# Designing a minibinder against a Bacillota HIT domain-containing protein

Target sequence: MCIFCQIIQKEIPGQVIYEDEQVLAILDISQVTKGHTLVMPKKHTADLVDCDEEIYQHVMKVVKKLSAHILEKTGAAGLNVLSNIHEAAGQTVEHFHVHLIPRYDENDAVEFTFHESSKQNLQEVADNIRMNTL

Starting binder sequence: GKISFSLEDMKKLAEDKQLARDVYNAALERAKKEGLKVRVKTDKHSVELSSIKKGNFQYAVMLFLDAGEPMTFVFRDPNDDDDNQ

All structures and binding effects here are predicted by computation, and none was measured.

## Variant 1

What does Leu63Tyr/Asp66Glu do in the binder's third helix?

Result: It ranks about the same, so the starting design remains the template. Tyr63 keeps leucine's contacts with target Ile7, Ile12, Pro13 and Ile29 and adds Ile3, but binder Tyr59 loses Ile3, perhaps cancelling the gain. Glu66, like aspartate, rests against target Ile29.

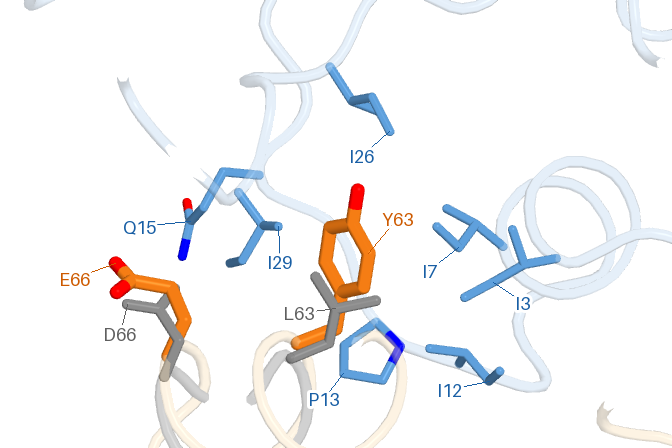
Leu63Tyr/Asp66Glu near target Ile3, Ile12 and Ile29, with old side chains gray, new ones orange and target residues blue. In every panel, a dashed line is a polar contact in that particular model; the description keeps to bonds found in a majority of the models.

## Variant 2

How does Ser46Arg/Val47Gln fare in the third strand?

Result: It ranks far worse, with no reliable placement on the target. In the template, Ser46 grazes target Glu11 and Val47 lies against Gln6 and Glu11. Longer polar side chains may fit poorly here.

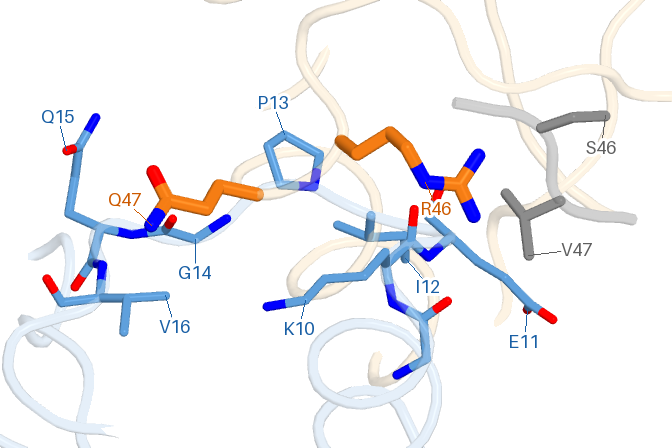
Ser46Arg/Val47Gln overlaid on the template's pose, near target Lys10, Glu11 and Ile12.

## Variant 3

What follows from Tyr59Arg/Leu63Tyr, one helical turn apart?

Result: The pair is expected to help and becomes the template. Arg59 gives up target Ile29, keeps Ile3 and hydrogen-bonds to Thr92, while Tyr63 adds Ile3 to leucine's contacts. A flexible arginine may share this nonpolar patch with Tyr63 more easily than a second ring can.

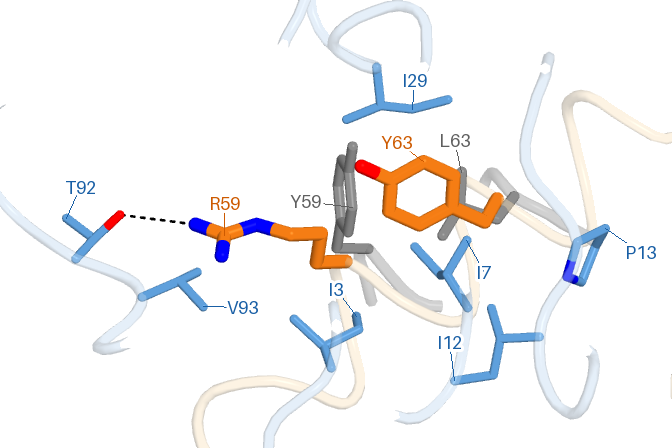
Tyr59Arg/Leu63Tyr beside target Ile3, Ile29 and Thr92.

## Variant 4

What happens with Ser46Asn/Arg59Tyr, in strand and helix respectively?

Result: The variant ranks far worse, and its pose is uncertain. It replaces the arginine that reaches target Ile3 and Thr92, but variant 1 tolerates tyrosines at both 59 and 63, so suspicion falls on Asn46.

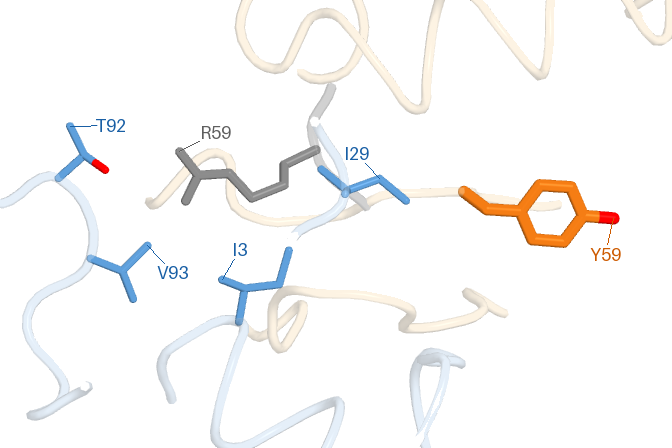
Arg59Tyr overlaid on the template's pose, near target Ile3 and Thr92.

## Variant 5

How does the helix respond to Asn56Arg/Tyr63Gln?

Result: These edits are expected to hurt greatly, and no dependable pose emerges. The template's Asn56 touches target Ile3, while Tyr63 covers four isoleucines and a proline. Polar glutamine is probably a poor substitute there, though Arg56 may contribute.

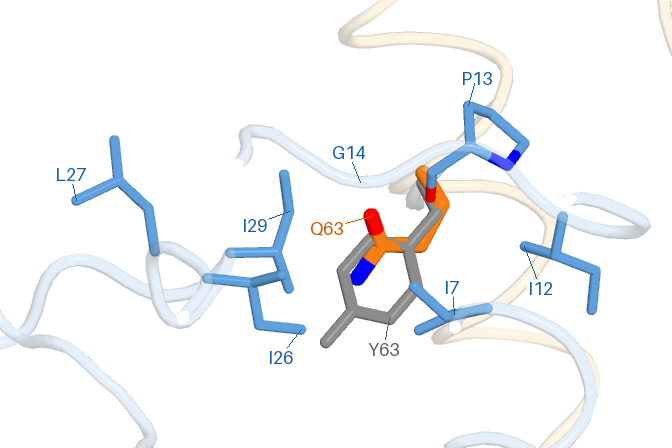
Tyr63Gln near target Ile7, Ile12, Pro13 and Ile29.

## Variant 6

Where does the helix pair Arg59Lys/Tyr63Arg rank?

Result: It ranks worse. Lys59 only brushes target Ile3 and Thr92. Arg63 hydrogen-bonds to the backbone of target Leu27 but loses Ile3, and that bond may not repay the cost of putting a charge among nonpolar residues.

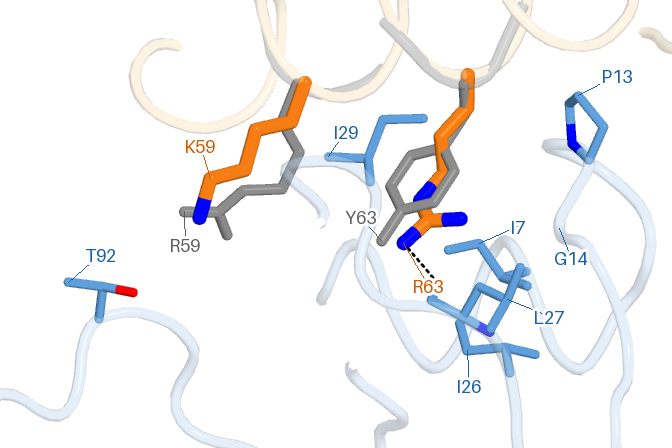
Arg59Lys/Tyr63Arg near target Leu27, Ile29 and Thr92.

## Variant 7

What is the effect of Phe64Met/Asp66Thr in the same helix?

Result: The pair is expected to hurt. Met64 keeps target Pro13 but loses Ile12. Thr66 gives up aspartate's hydrogen bond to target Gln15 and scarcely reaches Ile29. Binder His45 gains target Lys10, but binder Asn56 loses Ile3 and Tyr63 loses Pro13, suggesting looser helix packing.

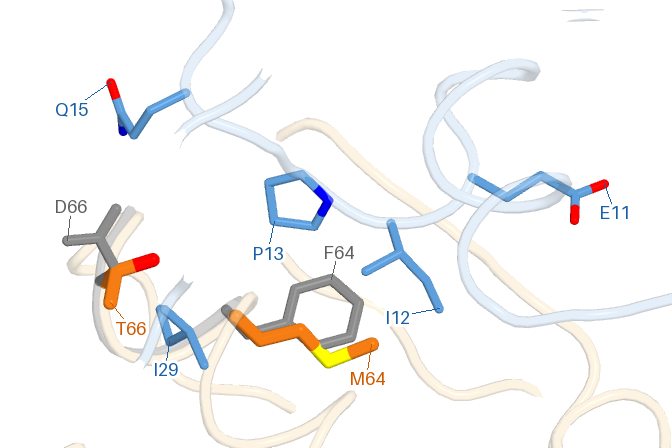
Phe64Met/Asp66Thr beside target Ile12, Pro13, Gln15 and Ile29.

## Variant 8

What comes of Lys53Glu/Arg59Lys, in a loop and the helix?

Result: The ranking is essentially unchanged, and the template stays. Position 53 has no lasting target contact with either charge. Lys59 holds target Ile3 without the Thr92 hydrogen bond. That bond therefore seems dispensable, making Arg63 the likelier problem in variant 6.

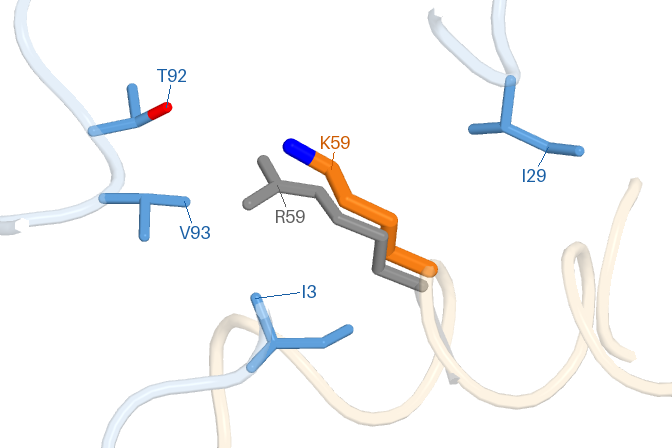
Arg59Lys near target Ile3 and Thr92.

## Variant 9

How does His45Arg/Tyr63Glu, another loop and helix combination, compare?

Result: It ranks worse than the template. Arg45 retains target Glu11, Ile12 and Pro13 and adds a hydrogen bond to the Lys10 backbone. Glu63, however, loses target Ile3 and Ile7. A carboxylate is costly to shield from water, which may outweigh the new bond.

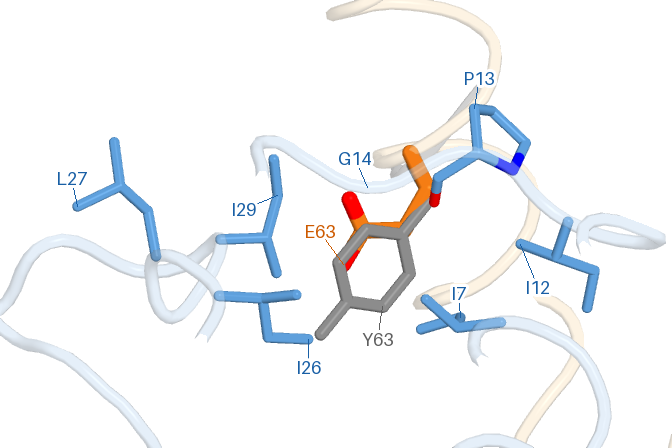
Tyr63Glu near target Ile7, Ile12, Pro13 and Ile29.

## Variant 10

What does Arg59Thr/Asp66Pro do in the helix?

Result: A far worse ranking follows, without a trustworthy pose. Threonine may be too short to reach target Ile3 and Thr92 as arginine does. Proline cannot reproduce aspartate's bond to target Gln15 and tends to disrupt helices.

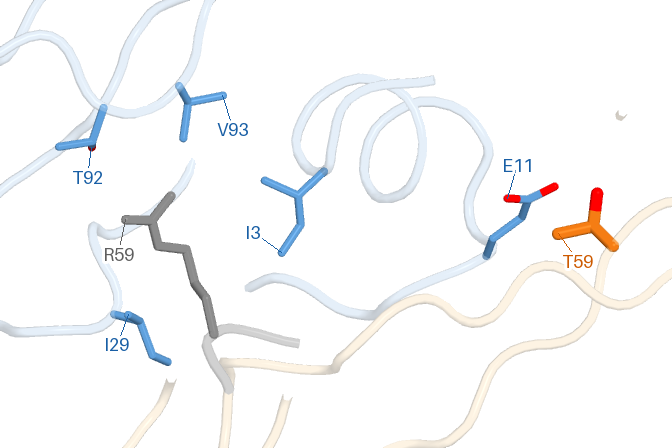
Arg59Thr overlaid on the template's pose, near target Ile3 and Thr92.

## Variant 11

How does the helix take Tyr63Phe/Asp66His?

Result: The edits are expected to hurt. Phe63 keeps all four target isoleucines and trades Pro13 for Ile26. His66 stays against target Ile29 but loses the Gln15 hydrogen bond. Since the ring remains well packed, His66 is the likelier cause.

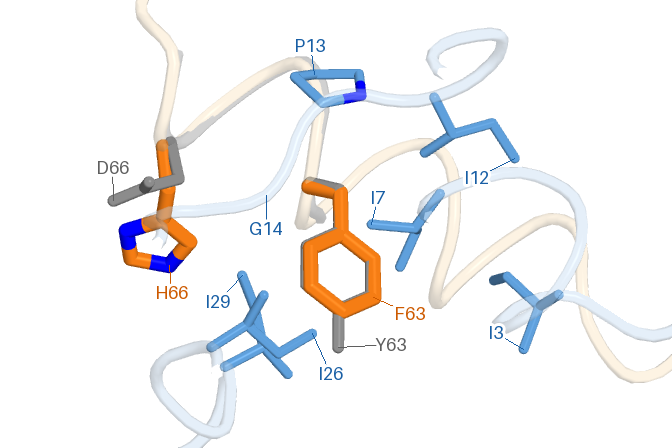
Tyr63Phe/Asp66His among target Ile3, Pro13, Ile26 and Ile29.

## Variant 12

What happens with Ser46Asp/Ile52Ala, in the strand and the following loop?

Result: This ranks far worse. Asp46 loses serine's light touch on target Glu11, whose charge may repel it, and Ala52 no longer reaches Ile12. Binder His45 also loses Glu11 and Ile12, and Ser51 loses its backbone hydrogen bond to Gln6, suggesting that this whole edge loosens.

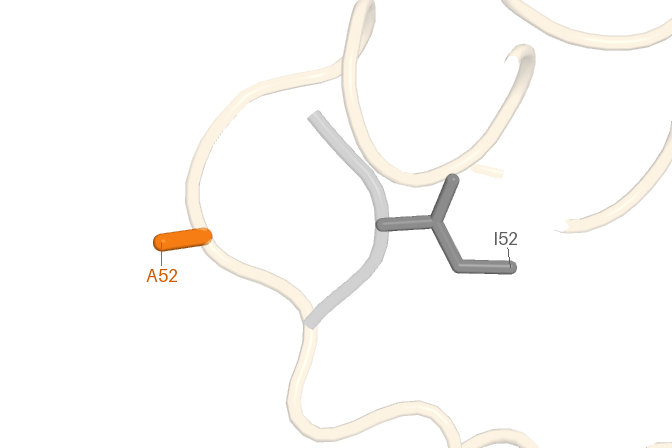
Ile52Ala with the template overlaid on the new pose, where no target residue is close enough to be drawn.

## Variant 13

Where does the helix pair Tyr63Ala/Asp66Gln land?

Result: It is expected to hurt severely. Ala63 touches only target Pro13, its methyl group apparently too small to reach the four isoleucines. Gln66 keeps target Ile29 but lacks the bond to Gln15.

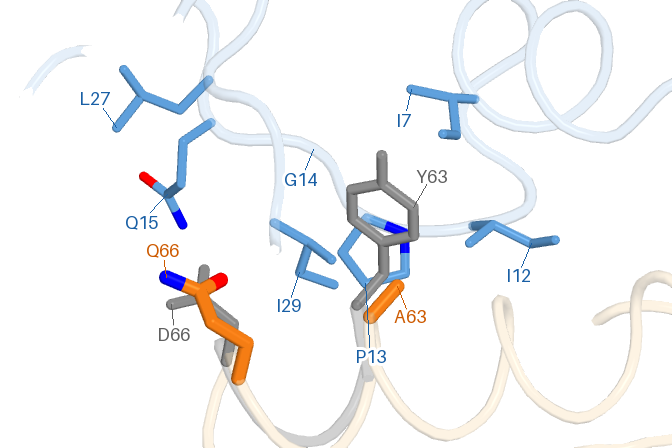
Tyr63Ala/Asp66Gln near target Pro13, Gln15 and Ile29.

## Variant 14

What follows from Ser51Gly/Asp66Phe, in loop and helix?

Result: The variant ranks far worse and cannot be placed reliably. Both edits remove hydrogen-bonding side chains: the template's Ser51 bonds to target Gln6, and Asp66 to Gln15. Glycine may also make the loop too flexible.

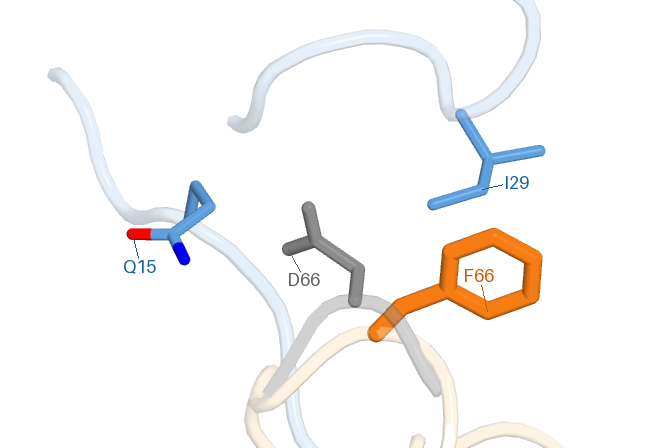
Asp66Phe overlaid on the template's pose, beside target Gln15 and Ile29.

## Variant 15

How do the helix neighbours Tyr63Glu/Phe64Leu fare?

Result: They are expected to hurt greatly, leaving the pose in doubt. Both of the template's rings on target Ile12 and Pro13 are replaced. Glu63 brings charge to a nonpolar surface, and leucine probably covers less than phenylalanine.

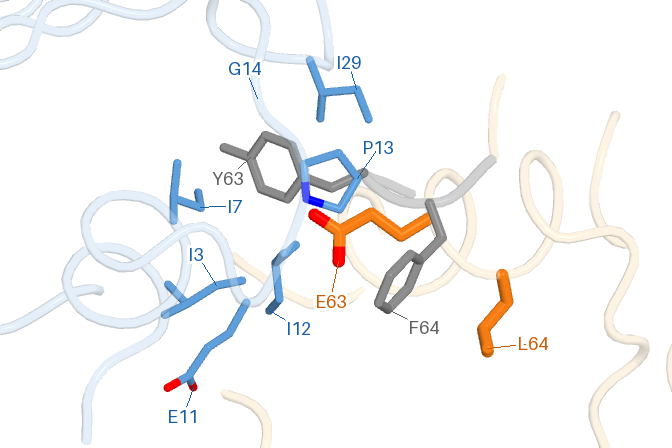
Tyr63Glu/Phe64Leu near target Ile12, Pro13 and Ile29.

## Variant 16

And what about Tyr63Glu/Phe64Tyr?

Result: This also ranks far worse. Glu63 again loses target Ile3 and Ile7, while Tyr64 keeps Pro13 but loses Ile12. The fall exceeds that of variant 9, hinting that the added hydroxyl fits poorly, although that variant also carries Arg45.

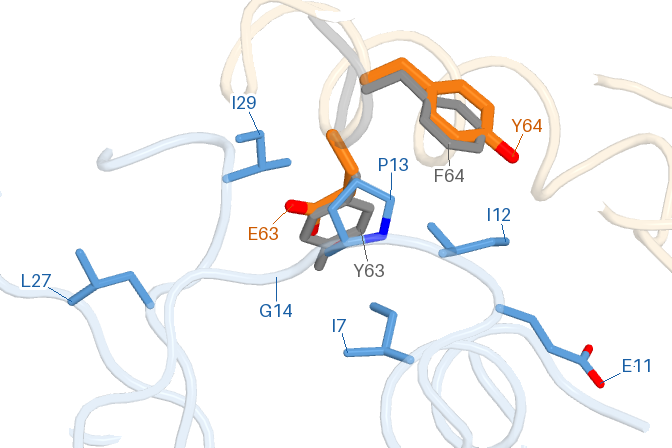
Tyr63Glu/Phe64Tyr near target Ile7, Ile12 and Pro13.

## Variant 17

What is the effect of Ala60Glu/Phe64Gln, on one face of the helix?

Result: The ranking is far worse, with no credible pose. The template's Ala60 sits just within reach of target Ile3 and Ile12, and Phe64 covers Ile12 and Pro13. A larger, charged residue and a polar amide probably both mismatch this surface.

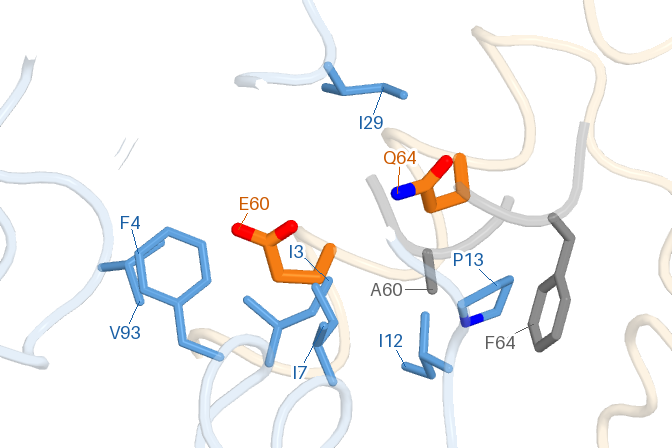
Ala60Glu/Phe64Gln overlaid on the template's pose, near target Ile3, Ile12 and Pro13.

## Variant 18

How does Val47Met/Ala67Ser, in strand and helix, compare?

Result: It is expected to hurt. Met47 adds target Gln6 and Ile12 to valine's Glu11 contact, and Ser67 keeps alanine's contact with Pro13. Binder His45 gains a hydrogen bond to the target's Lys10 backbone, but both it and binder Ile52 lose Ile12. Methionine may be displacing its neighbours.

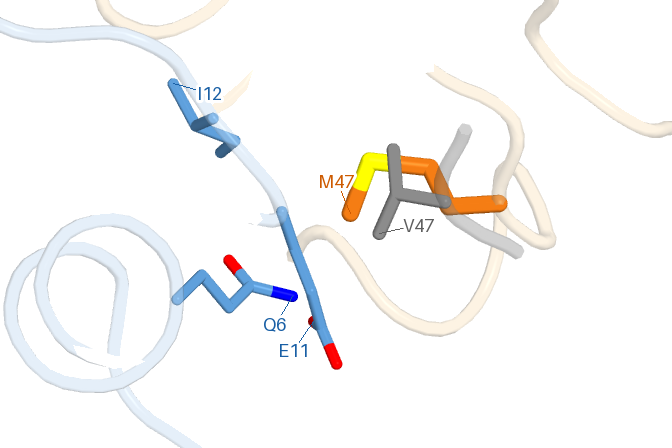
Val47Met beside target Gln6, Glu11 and Ile12.

## Variant 19

What does Asn56Met/Tyr63Phe do in the helix?

Result: It ranks better and becomes the template, although binder Ile52 loses target Ile12. Met56 reaches target Val93, whereas asparagine touches Ile3. Phe63 keeps all of tyrosine's contacts and adds target Ile26. Both edits put nonpolar side chains against nonpolar partners, a plausible source of the gain. The contrast with variant 11 suggests that Met56, the retained Asp66 or both matter.

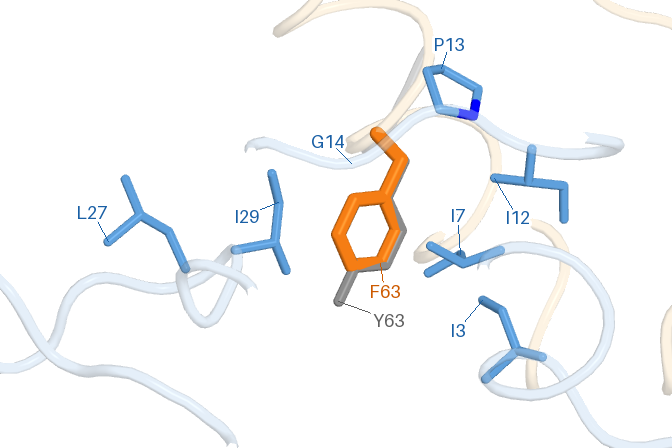
Tyr63Phe among target Ile3, Ile7, Ile12, Pro13 and Ile29.

## What this target wants from a binder

Variant 19 is the best design overall. It carries Asn56Met/Tyr59Arg/Leu63Phe relative to the start, ranks better than that design and has a confidently predicted interface.

Final binder sequence: GKISFSLEDMKKLAEDKQLARDVYNAALERAKKEGLKVRVKTDKHSVELSSIKKGMFQRAVMFFLDAGEPMTFVFRDPNDDDDNQ

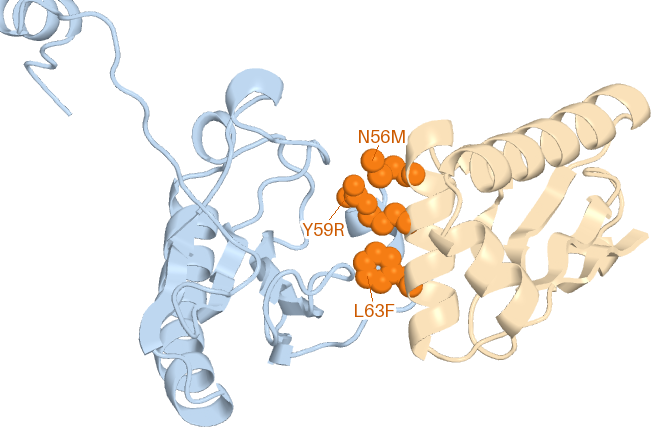
The whole final complex, with the target pale blue, the binder pale orange and side chains that differ from the start as orange spheres.

The predictions favor a helix that covers the target's nonpolar patch. Binder position 63 is central and suits a large hydrophobic side chain, with phenylalanine reaching target Ile3, Ile7, Ile12, Pro13, Ile26 and Ile29. Beside it, binder Phe64 covers Ile12 and Pro13, Ala67 meets Pro13, Met62 meets Ile29 and Met56 meets Val93. Position 59 suits a long, flexible arginine or lysine against target Ile3.

Around that patch, the predictions favor binder Asp66 bonding to target Gln15, binder Ser51 bonding to Gln6, and binder His45 and Val47 resting on Glu11 and Ile12.

They disfavor charged, amide or tiny side chains at 63 and proline in the helix. Every variant that replaces binder Ser46 or Phe64 also ranks worse, and extra hydrogen bonds do not rescue variants that lose nonpolar packing. Because all edits come in pairs, these single-position preferences remain inferences.